The target is a phage tail assembly chaperone from Vallitalea guaymasensis.

Target sequence: MENKSILDILLETDINKISELSKTTVEINRLSKVLGEKLILDIRALTSQELEIIEGDNIYEKYIIKAVTIEGKKLTDPILLNKFNIKDPLKIVNKLFNAGEIFNLYKKISSLSGFDEESVKEIKN

Starting minibinder sequence: SEKRRELEERAKRLYRNYLHYKRLAAGALEAVKQAKAEGKPKEEAEATEDYNMFVNVMDFYESKYEETLEQLS

In silico complex, binder last:
């Protein structure tokens, strides 16, 4: 049973599963303490197309806005923006997270998007 | 033409992003040097990780920029 070649497995696999974006969950410890309940963020990789259109200032915040949801809601959901009286949606990131949290979220998104050293490893002889 | 103008705007966007990550990579490299000079191996390792990640993103944008220039030529 374990004798299928990796090429055979690749050919049998649905292309949509192969192209599915990597994702994970993280907790923001500081906010969990403030809220009295765990704040869990859902984080996904960004596509090559999304990366190509991100530009200008606040690049880390732009990664986060695209990649992060809470219980299926984007951080820029009008419910959240109205709650915090935010007119520029990008400002929600700095409203919720401190500088270190923003940078660490950006790094996690970048890692999921394949930009860390672990995504492709040379096999040594 | 409209296609050419779109490619020129895309090239400008990609190049700006390349420069942004080039600056981030340079900053991380300086952090590596400072951590090494101060004998802080944990900080050195973290800065090296950041440097490598920024270089990889920088290279991604450079590659896309060069592809776009080829379409304009």
């Amino acid at each position: 049973m374990e004798n299928k070649s990796i090429l055979d497995i690749l050919l049998e696999t649905d292309i949509n599963k192969i192209s599915e974006l990597s994702k994970t969950t993280v907790e923001i410890n500081r906010l969990s303490k403030v809220l009295g309940e765990k704040l869990i963020l859902d984080i996904r990789a960004l596509t090559s197309q999304e990366l190509e259109i991100i530009e200008g200032d606040n690049i880390y915040e732009k990664y986060i806005i695209k990649a992060v949801t809470i219980e299926g809601k984007k951080l820029t959901d009008p419910i959240l923006l109205n709650k915090f009286n935010i007119k520029d949606p990008l400002k929600i990131v700095n409203k919720l997270f401190n500088a270190g949290e923003i940078f660490n979220l950006y790094k996690k998104i970048s890692s999921l998007s394949g930009f860390d050293e672990e995504s492709v490893k040379e096999i040594k002889n | 033409s409209e296609k050419r103008r779109e490619l020129e705007e895309r090239a400008k966007r990609l190049y700006r992003n390349y420069l942004h990550y080039k600056r981030l990579a340079a900053g991380a490299l300086e952090a590596v040097k400072q951590a090494k000079a101060e004998g802080k191996p944990k900080e050195e390792a973290e800065a090296t990780e950041d440097y490598n990640m920024f270089v990889n993103v920088m290279d991604f944008y450079e590659s896309k920029y060069e592809e776009t220039l080829e379409q304009l030529s």

Every structure and outcome described here is a computed prediction, not a laboratory measurement.

When introduced into this binder, Met53Leu and Asn56Arg have essentially no predicted effect on binding. Leucine covers the same target residues as methionine: Lys107, Ser110 and Phe115. Arg56 stays against target Phe115 but trades a hydrogen bond to its backbone for contact with the acidic Asp116 and Glu117, while binder Asn52 leaves Glu117. These exchanges may cancel, and the starting sequence remains the current lead.

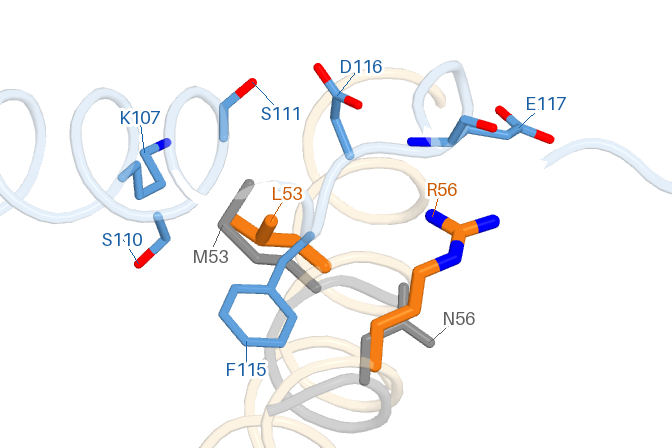
Met53Leu and Asn56Arg near target Lys107, Phe115 and Glu117, with old side chains gray, new ones orange and target residues blue. Dashes in these pictures mark polar contacts in a single prediction; the description keeps to bonds found in a majority of the models.

The Leu14Glu, Met53Tyr and Val57Ser variant is predicted to engage the target less strongly than the current lead. It cannot be placed reliably, so only the old contacts offer clues. Leu14 grazes target Glu52, which could repel a glutamate. Met53 and Val57 both rest on target Phe115, where tyrosine may fit awkwardly and serine offers little nonpolar surface.

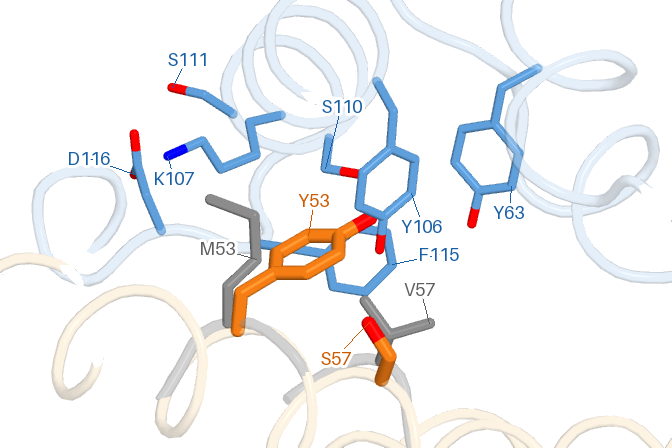
Met53Tyr and Val57Ser, overlaid on the earlier pose, near target Lys107, Ser110 and Phe115.

For predicted binding, Arg13Thr with Met53Trp is harmful, and the binder's position becomes uncertain. Threonine is probably too short to reproduce Arg13's hydrogen bond to the target's Glu52 backbone, and a rigid indole may not fit where flexible Met53 lies.

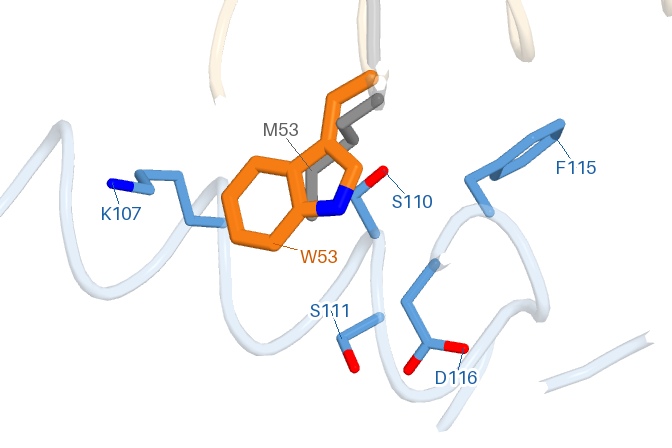
Met53Trp beside target Lys107, Ser110 and Phe115.

There is reason to expect that Arg13Ile, Leu14Tyr and Tyr61Trp together weaken binding. No dependable complex emerges. In the current lead, Arg13 and Tyr61 hydrogen-bond to the target backbone at Glu52 and Leu51, respectively. Isoleucine's side chain cannot make such a bond, and tryptophan would present its donor differently.

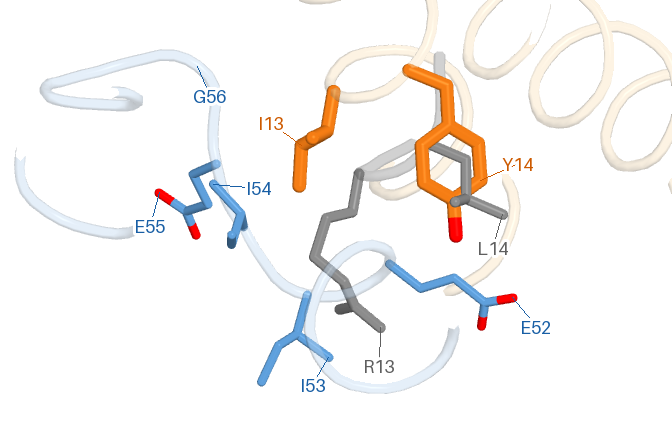
Arg13Ile and Leu14Tyr along the target stretch from Glu52 to Gly56.

Consider Leu14Ile with Leu24Phe, a pair that tends to leave predicted binding alone. Position 14 still only brushes target Glu52. Phe24 skims target Tyr60, against which leucine sat more firmly, and binder Met53 picks up target Asp116. The larger ring apparently buys no extra packing, and neither replacement is kept.

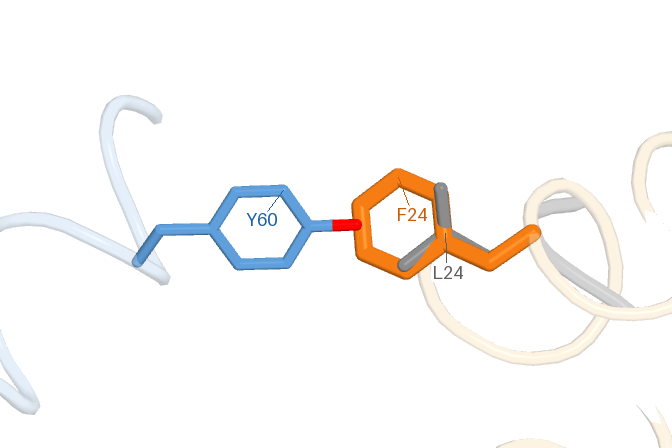
Leu24Phe beside target Tyr60.

When introduced together, Arg16Ala and Lys64Glu impair modelled binding and leave the arrangement unresolved. Arg16 and Lys64 form salt bridges with target Glu55 and Glu52, respectively. Removing one positive charge and reversing the other plausibly spoils the match to this acidic patch.

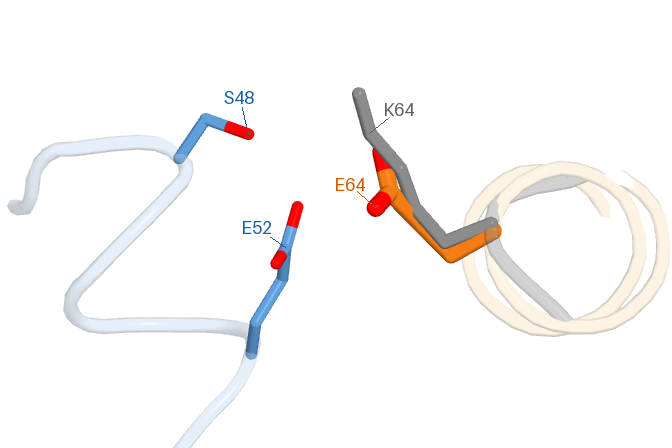
Lys64Glu, overlaid on the earlier pose, near target Ser48 and Glu52.

The Asn17Leu and Phe60Met variant is expected to bind less strongly than the current lead, and its contacts cannot be assigned with confidence. Leucine lacks the amide that links Asn17 to the target's Ile54 backbone. Methionine gives up the ring that lies against target Ser48, Leu51 and Phe115. Either loss could matter.

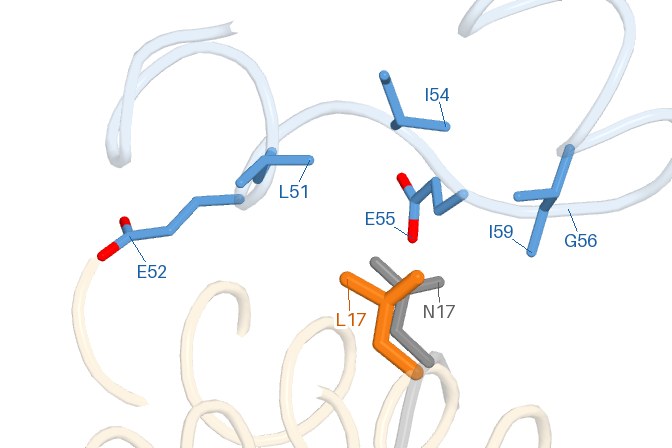
Asn17Leu near target Ile54, Glu55 and Ile59.

For predicted binding, Arg13Gln with Tyr21Arg is highly beneficial. Gln13 stays against target Glu55 and bonds to the backbone of Gly56 instead of Glu52. Arg21 gives up target Ile59 but keeps the hydrogen bond to Tyr63 and adds one to Tyr106; its several donors may suit this pair of hydroxyls. Nearby, binder His20 gains a hydrogen bond to target Tyr60, and binder Leu24 shifts from Tyr60 to target Phe103. Both replacements enter the current lead, their separate contributions unknown.

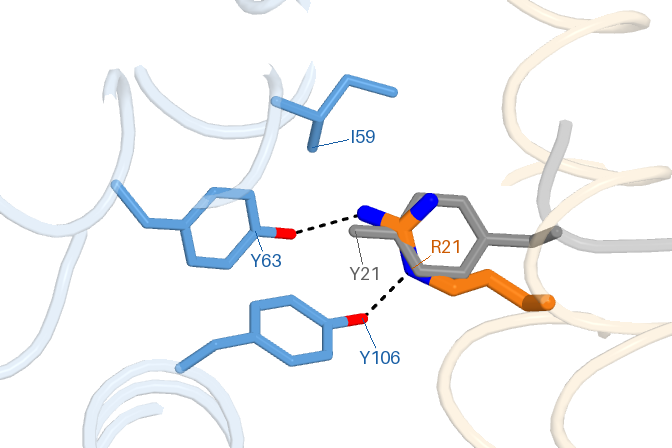
Tyr21Arg among target Ile59, Tyr63 and Tyr106.

There is reason to expect that Glu49Tyr, Asn56Arg and Val57Met make binding stronger. Glu49 has no lasting partner, whereas Tyr49 hydrogen-bonds to target Ser111 and leans on Asp116. Arg56 loses the backbone bond to target Phe115 but reaches Glu117. Met57 extends beyond target Phe115 to Tyr63 and Ser110, perhaps filling space that valine leaves open. All three are carried forward.

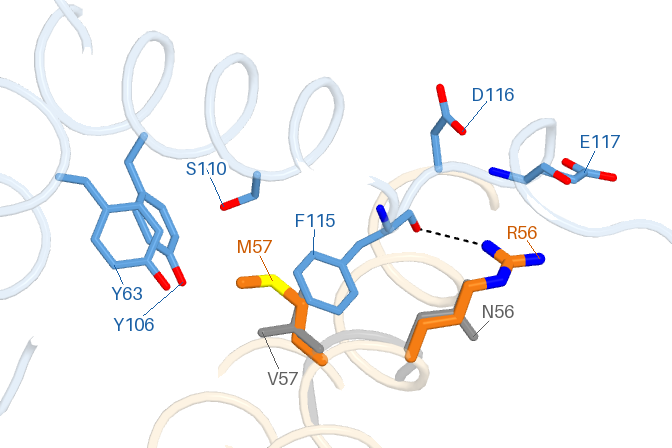
Asn56Arg and Val57Met near target Tyr63, Ser110, Phe115 and Glu117.

Consider Asn17Thr with Phe60Tyr, which tends to worsen predicted binding greatly. Threonine loses the bond to the target's Ile54 backbone and makes only glancing contacts. Tyr60 gains a bond to the target's Ser48 backbone but leaves Glu52. Both designs that alter this pair of positions suffer, suggesting that at least one original residue matters.

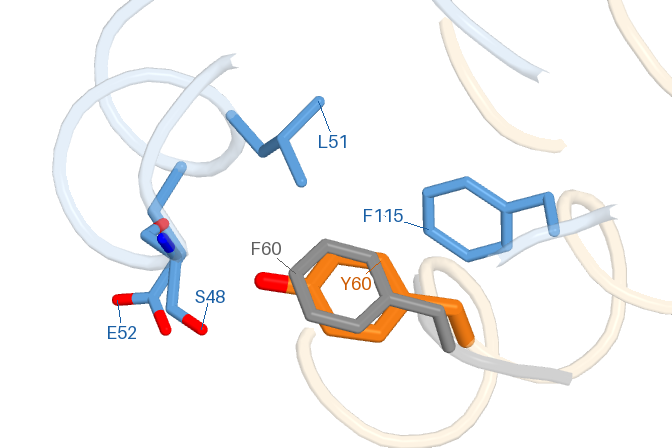
Phe60Tyr among target Ser48, Leu51, Glu52 and Phe115.

When introduced into the current lead, Gln13Arg and His20Phe improve computed binding. The restored arginine regains target Ile53 and the Glu52 backbone, while binder Arg16 switches its salt bridge from target Asp57 to Glu55. Phe20 sacrifices histidine's hydrogen bond to target Tyr60 but lies against both Ile59 and Tyr60, a surface that plausibly suits a nonpolar ring. This design becomes the current lead.

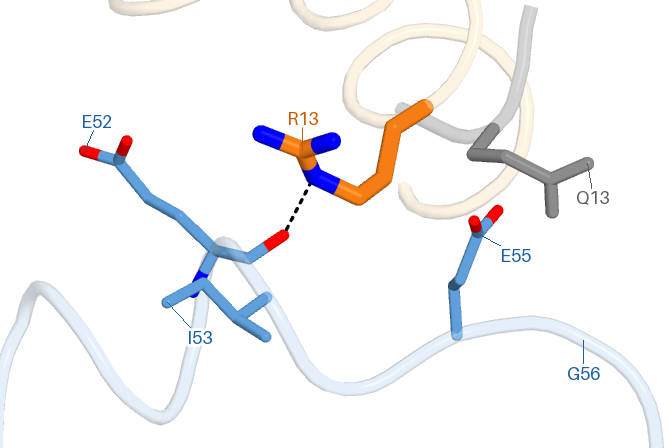
Gln13Arg beside target Glu52, Ile53, Glu55 and Gly56.

The Asn17Pro and Arg56Asn variant is predicted to engage the target far less strongly than the current lead. Proline loses the bond to the target's Ile54 backbone and may distort the binder's first helix; binder Arg16 also loses its bridge to target Glu55. Asn56 bonds to the target's Phe115 backbone, as Arg56 now does in the current lead, but falls short of Glu117.

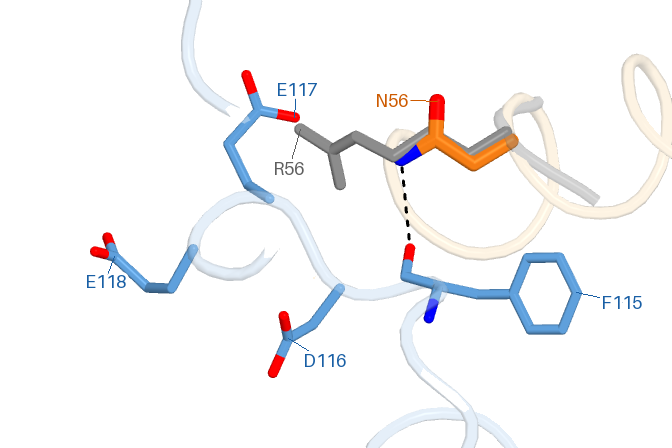
Arg56Asn along the target loop from Phe115 to Glu118.

For modelled binding, combining Arg13Gln, Leu24Phe and Met53His is very harmful. Gln13 retains only target Glu55, and position 24 moves from target Tyr106 to Tyr60. His53 hydrogen-bonds to target Ser110, Asp116 and the Phe115 backbone but leaves Lys107, while binder Arg56 loses its own bond to that backbone. New hydrogen bonds may not repay the cost of burying a polar group.

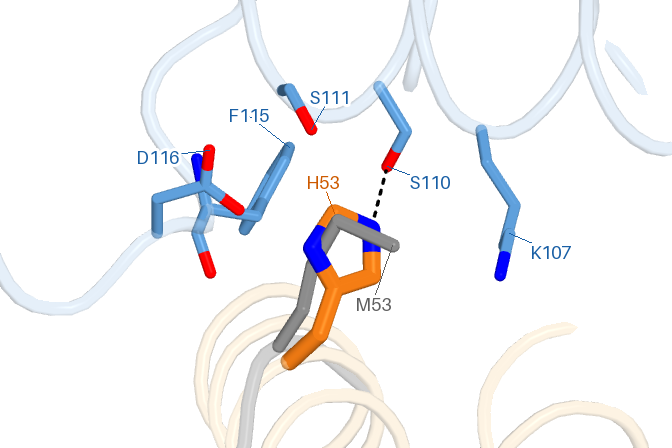
Met53His among target Lys107, Ser110, Phe115 and Asp116.

There is reason to expect that Phe20Thr, Arg21His and Arg56Asn make binding much weaker. Each shorter side chain loses a target partner: Tyr60 for binder position 20, Tyr63 for 21 and Glu117 for 56. Reach seems important, and new bonds from binder Tyr49 and Asn52 to the target's acidic loop do not appear to compensate.

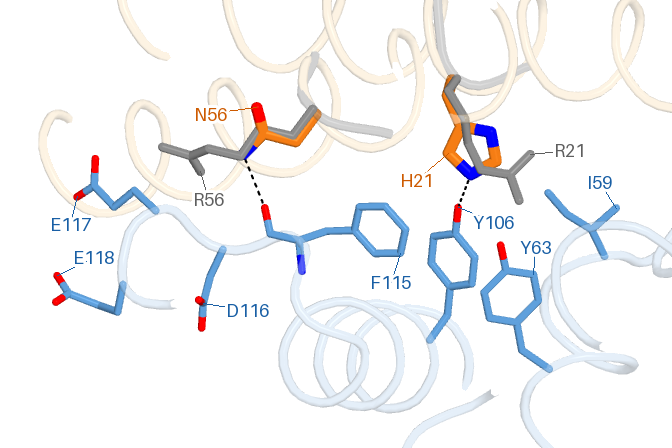
Arg56Asn and Arg21His with target Tyr63, Tyr106, Phe115 and Glu117.

Consider Phe20Ser, Met53Ile and Arg56Phe, which together worsen predicted binding sharply. Ser20 lets go of target Ile59 and Tyr60, and branched Ile53 only grazes the surface that methionine covers. Phe56 rests on target Phe115 and Asp116 but offers neither arginine's backbone hydrogen bond nor its charge. Lost packing and a poorer match to the acidic loop may both contribute.

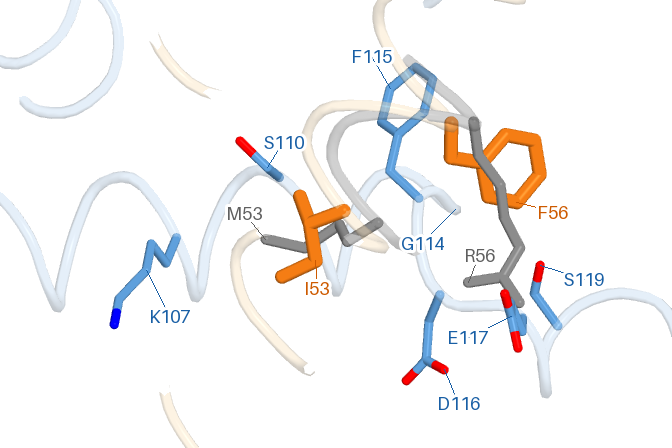
Arg56Phe and Met53Ile near target Lys107, Ser110, Phe115 and Asp116.

When introduced together, Arg13Ala and Arg16Lys have no clear effect on predicted binding. Ala13 touches target Glu55 but loses Ile53 and the Glu52 backbone. Lys16 fails to hold the bridge to target Glu55, and binder Arg10 loses its bridge to target Glu52. The contacts do not explain this tolerance, and the current lead stands.

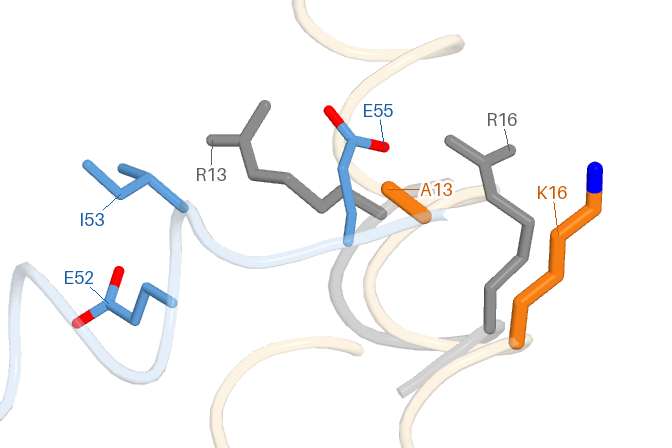
Arg13Ala and Arg16Lys beside target Glu52, Ile53 and Glu55.

The Arg13Ser and Leu24Ala variant is expected to engage the target less strongly than the current lead. Ser13 exchanges arginine's contacts for a hydrogen bond to target Glu55, Ala24 no longer reaches target Tyr106, and binder Arg56 loses its bond to the target's Phe115 backbone. Since a small residue at 13 is tolerated in the previous design, suspicion falls on position 24, although nothing isolates it.

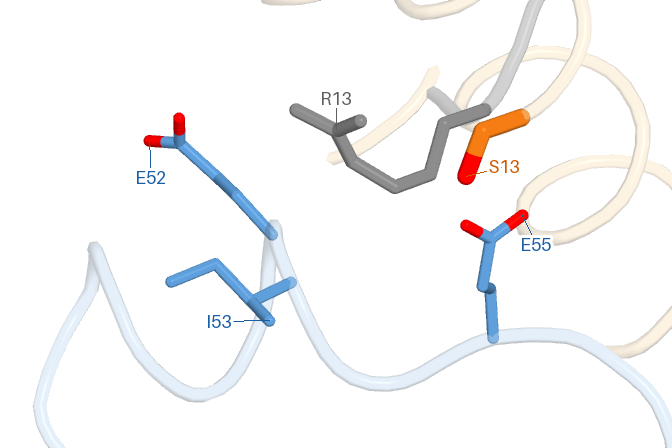
Arg13Ser beside target Glu52, Ile53 and Glu55.

The best design overall carries His20Phe, Tyr21Arg, Glu49Tyr, Asn56Arg and Val57Met, with position 13 back at its original arginine. Its interface is modelled with confidence, and it is predicted to bind far better than the starting binder.

Final sequence: SEKRRELEERAKRLYRNYLFRKRLAAGALEAVKQAKAEGKPKEEAEATYDYNMFVRMMDFYESKYEETLEQLS

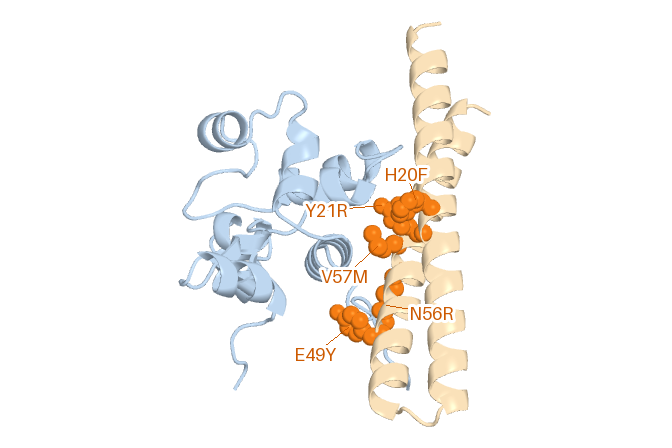
The whole final complex, with the target pale blue, the binder pale orange and side chains that differ from the start as orange spheres.

The predictions favor a binder that combines nonpolar packing with long hydrogen-bonding side chains, though every preference is inferred from grouped replacements. On the binder's first helix, they favor Asn17 for the target's Ile54 backbone, an aromatic ring at 20 for target Ile59 and Tyr60, arginine at 21 for target Tyr63 and Tyr106, and leucine at 24. Positions 13 and 16 appear more forgiving.

On the second helix, they favor Met53, Met57 and Phe60 around target Phe115, with leucine a possible alternative at 53. Tyrosine at 49 and arginine at 56 reach the target's acidic loop, while binder Tyr61 and Lys64 meet target Leu51 and Glu52. The predictions disfavor designs with rings or isoleucine at 53, small residues at 20 or 24, a replacement for Asn17, or negative charge facing target Glu52.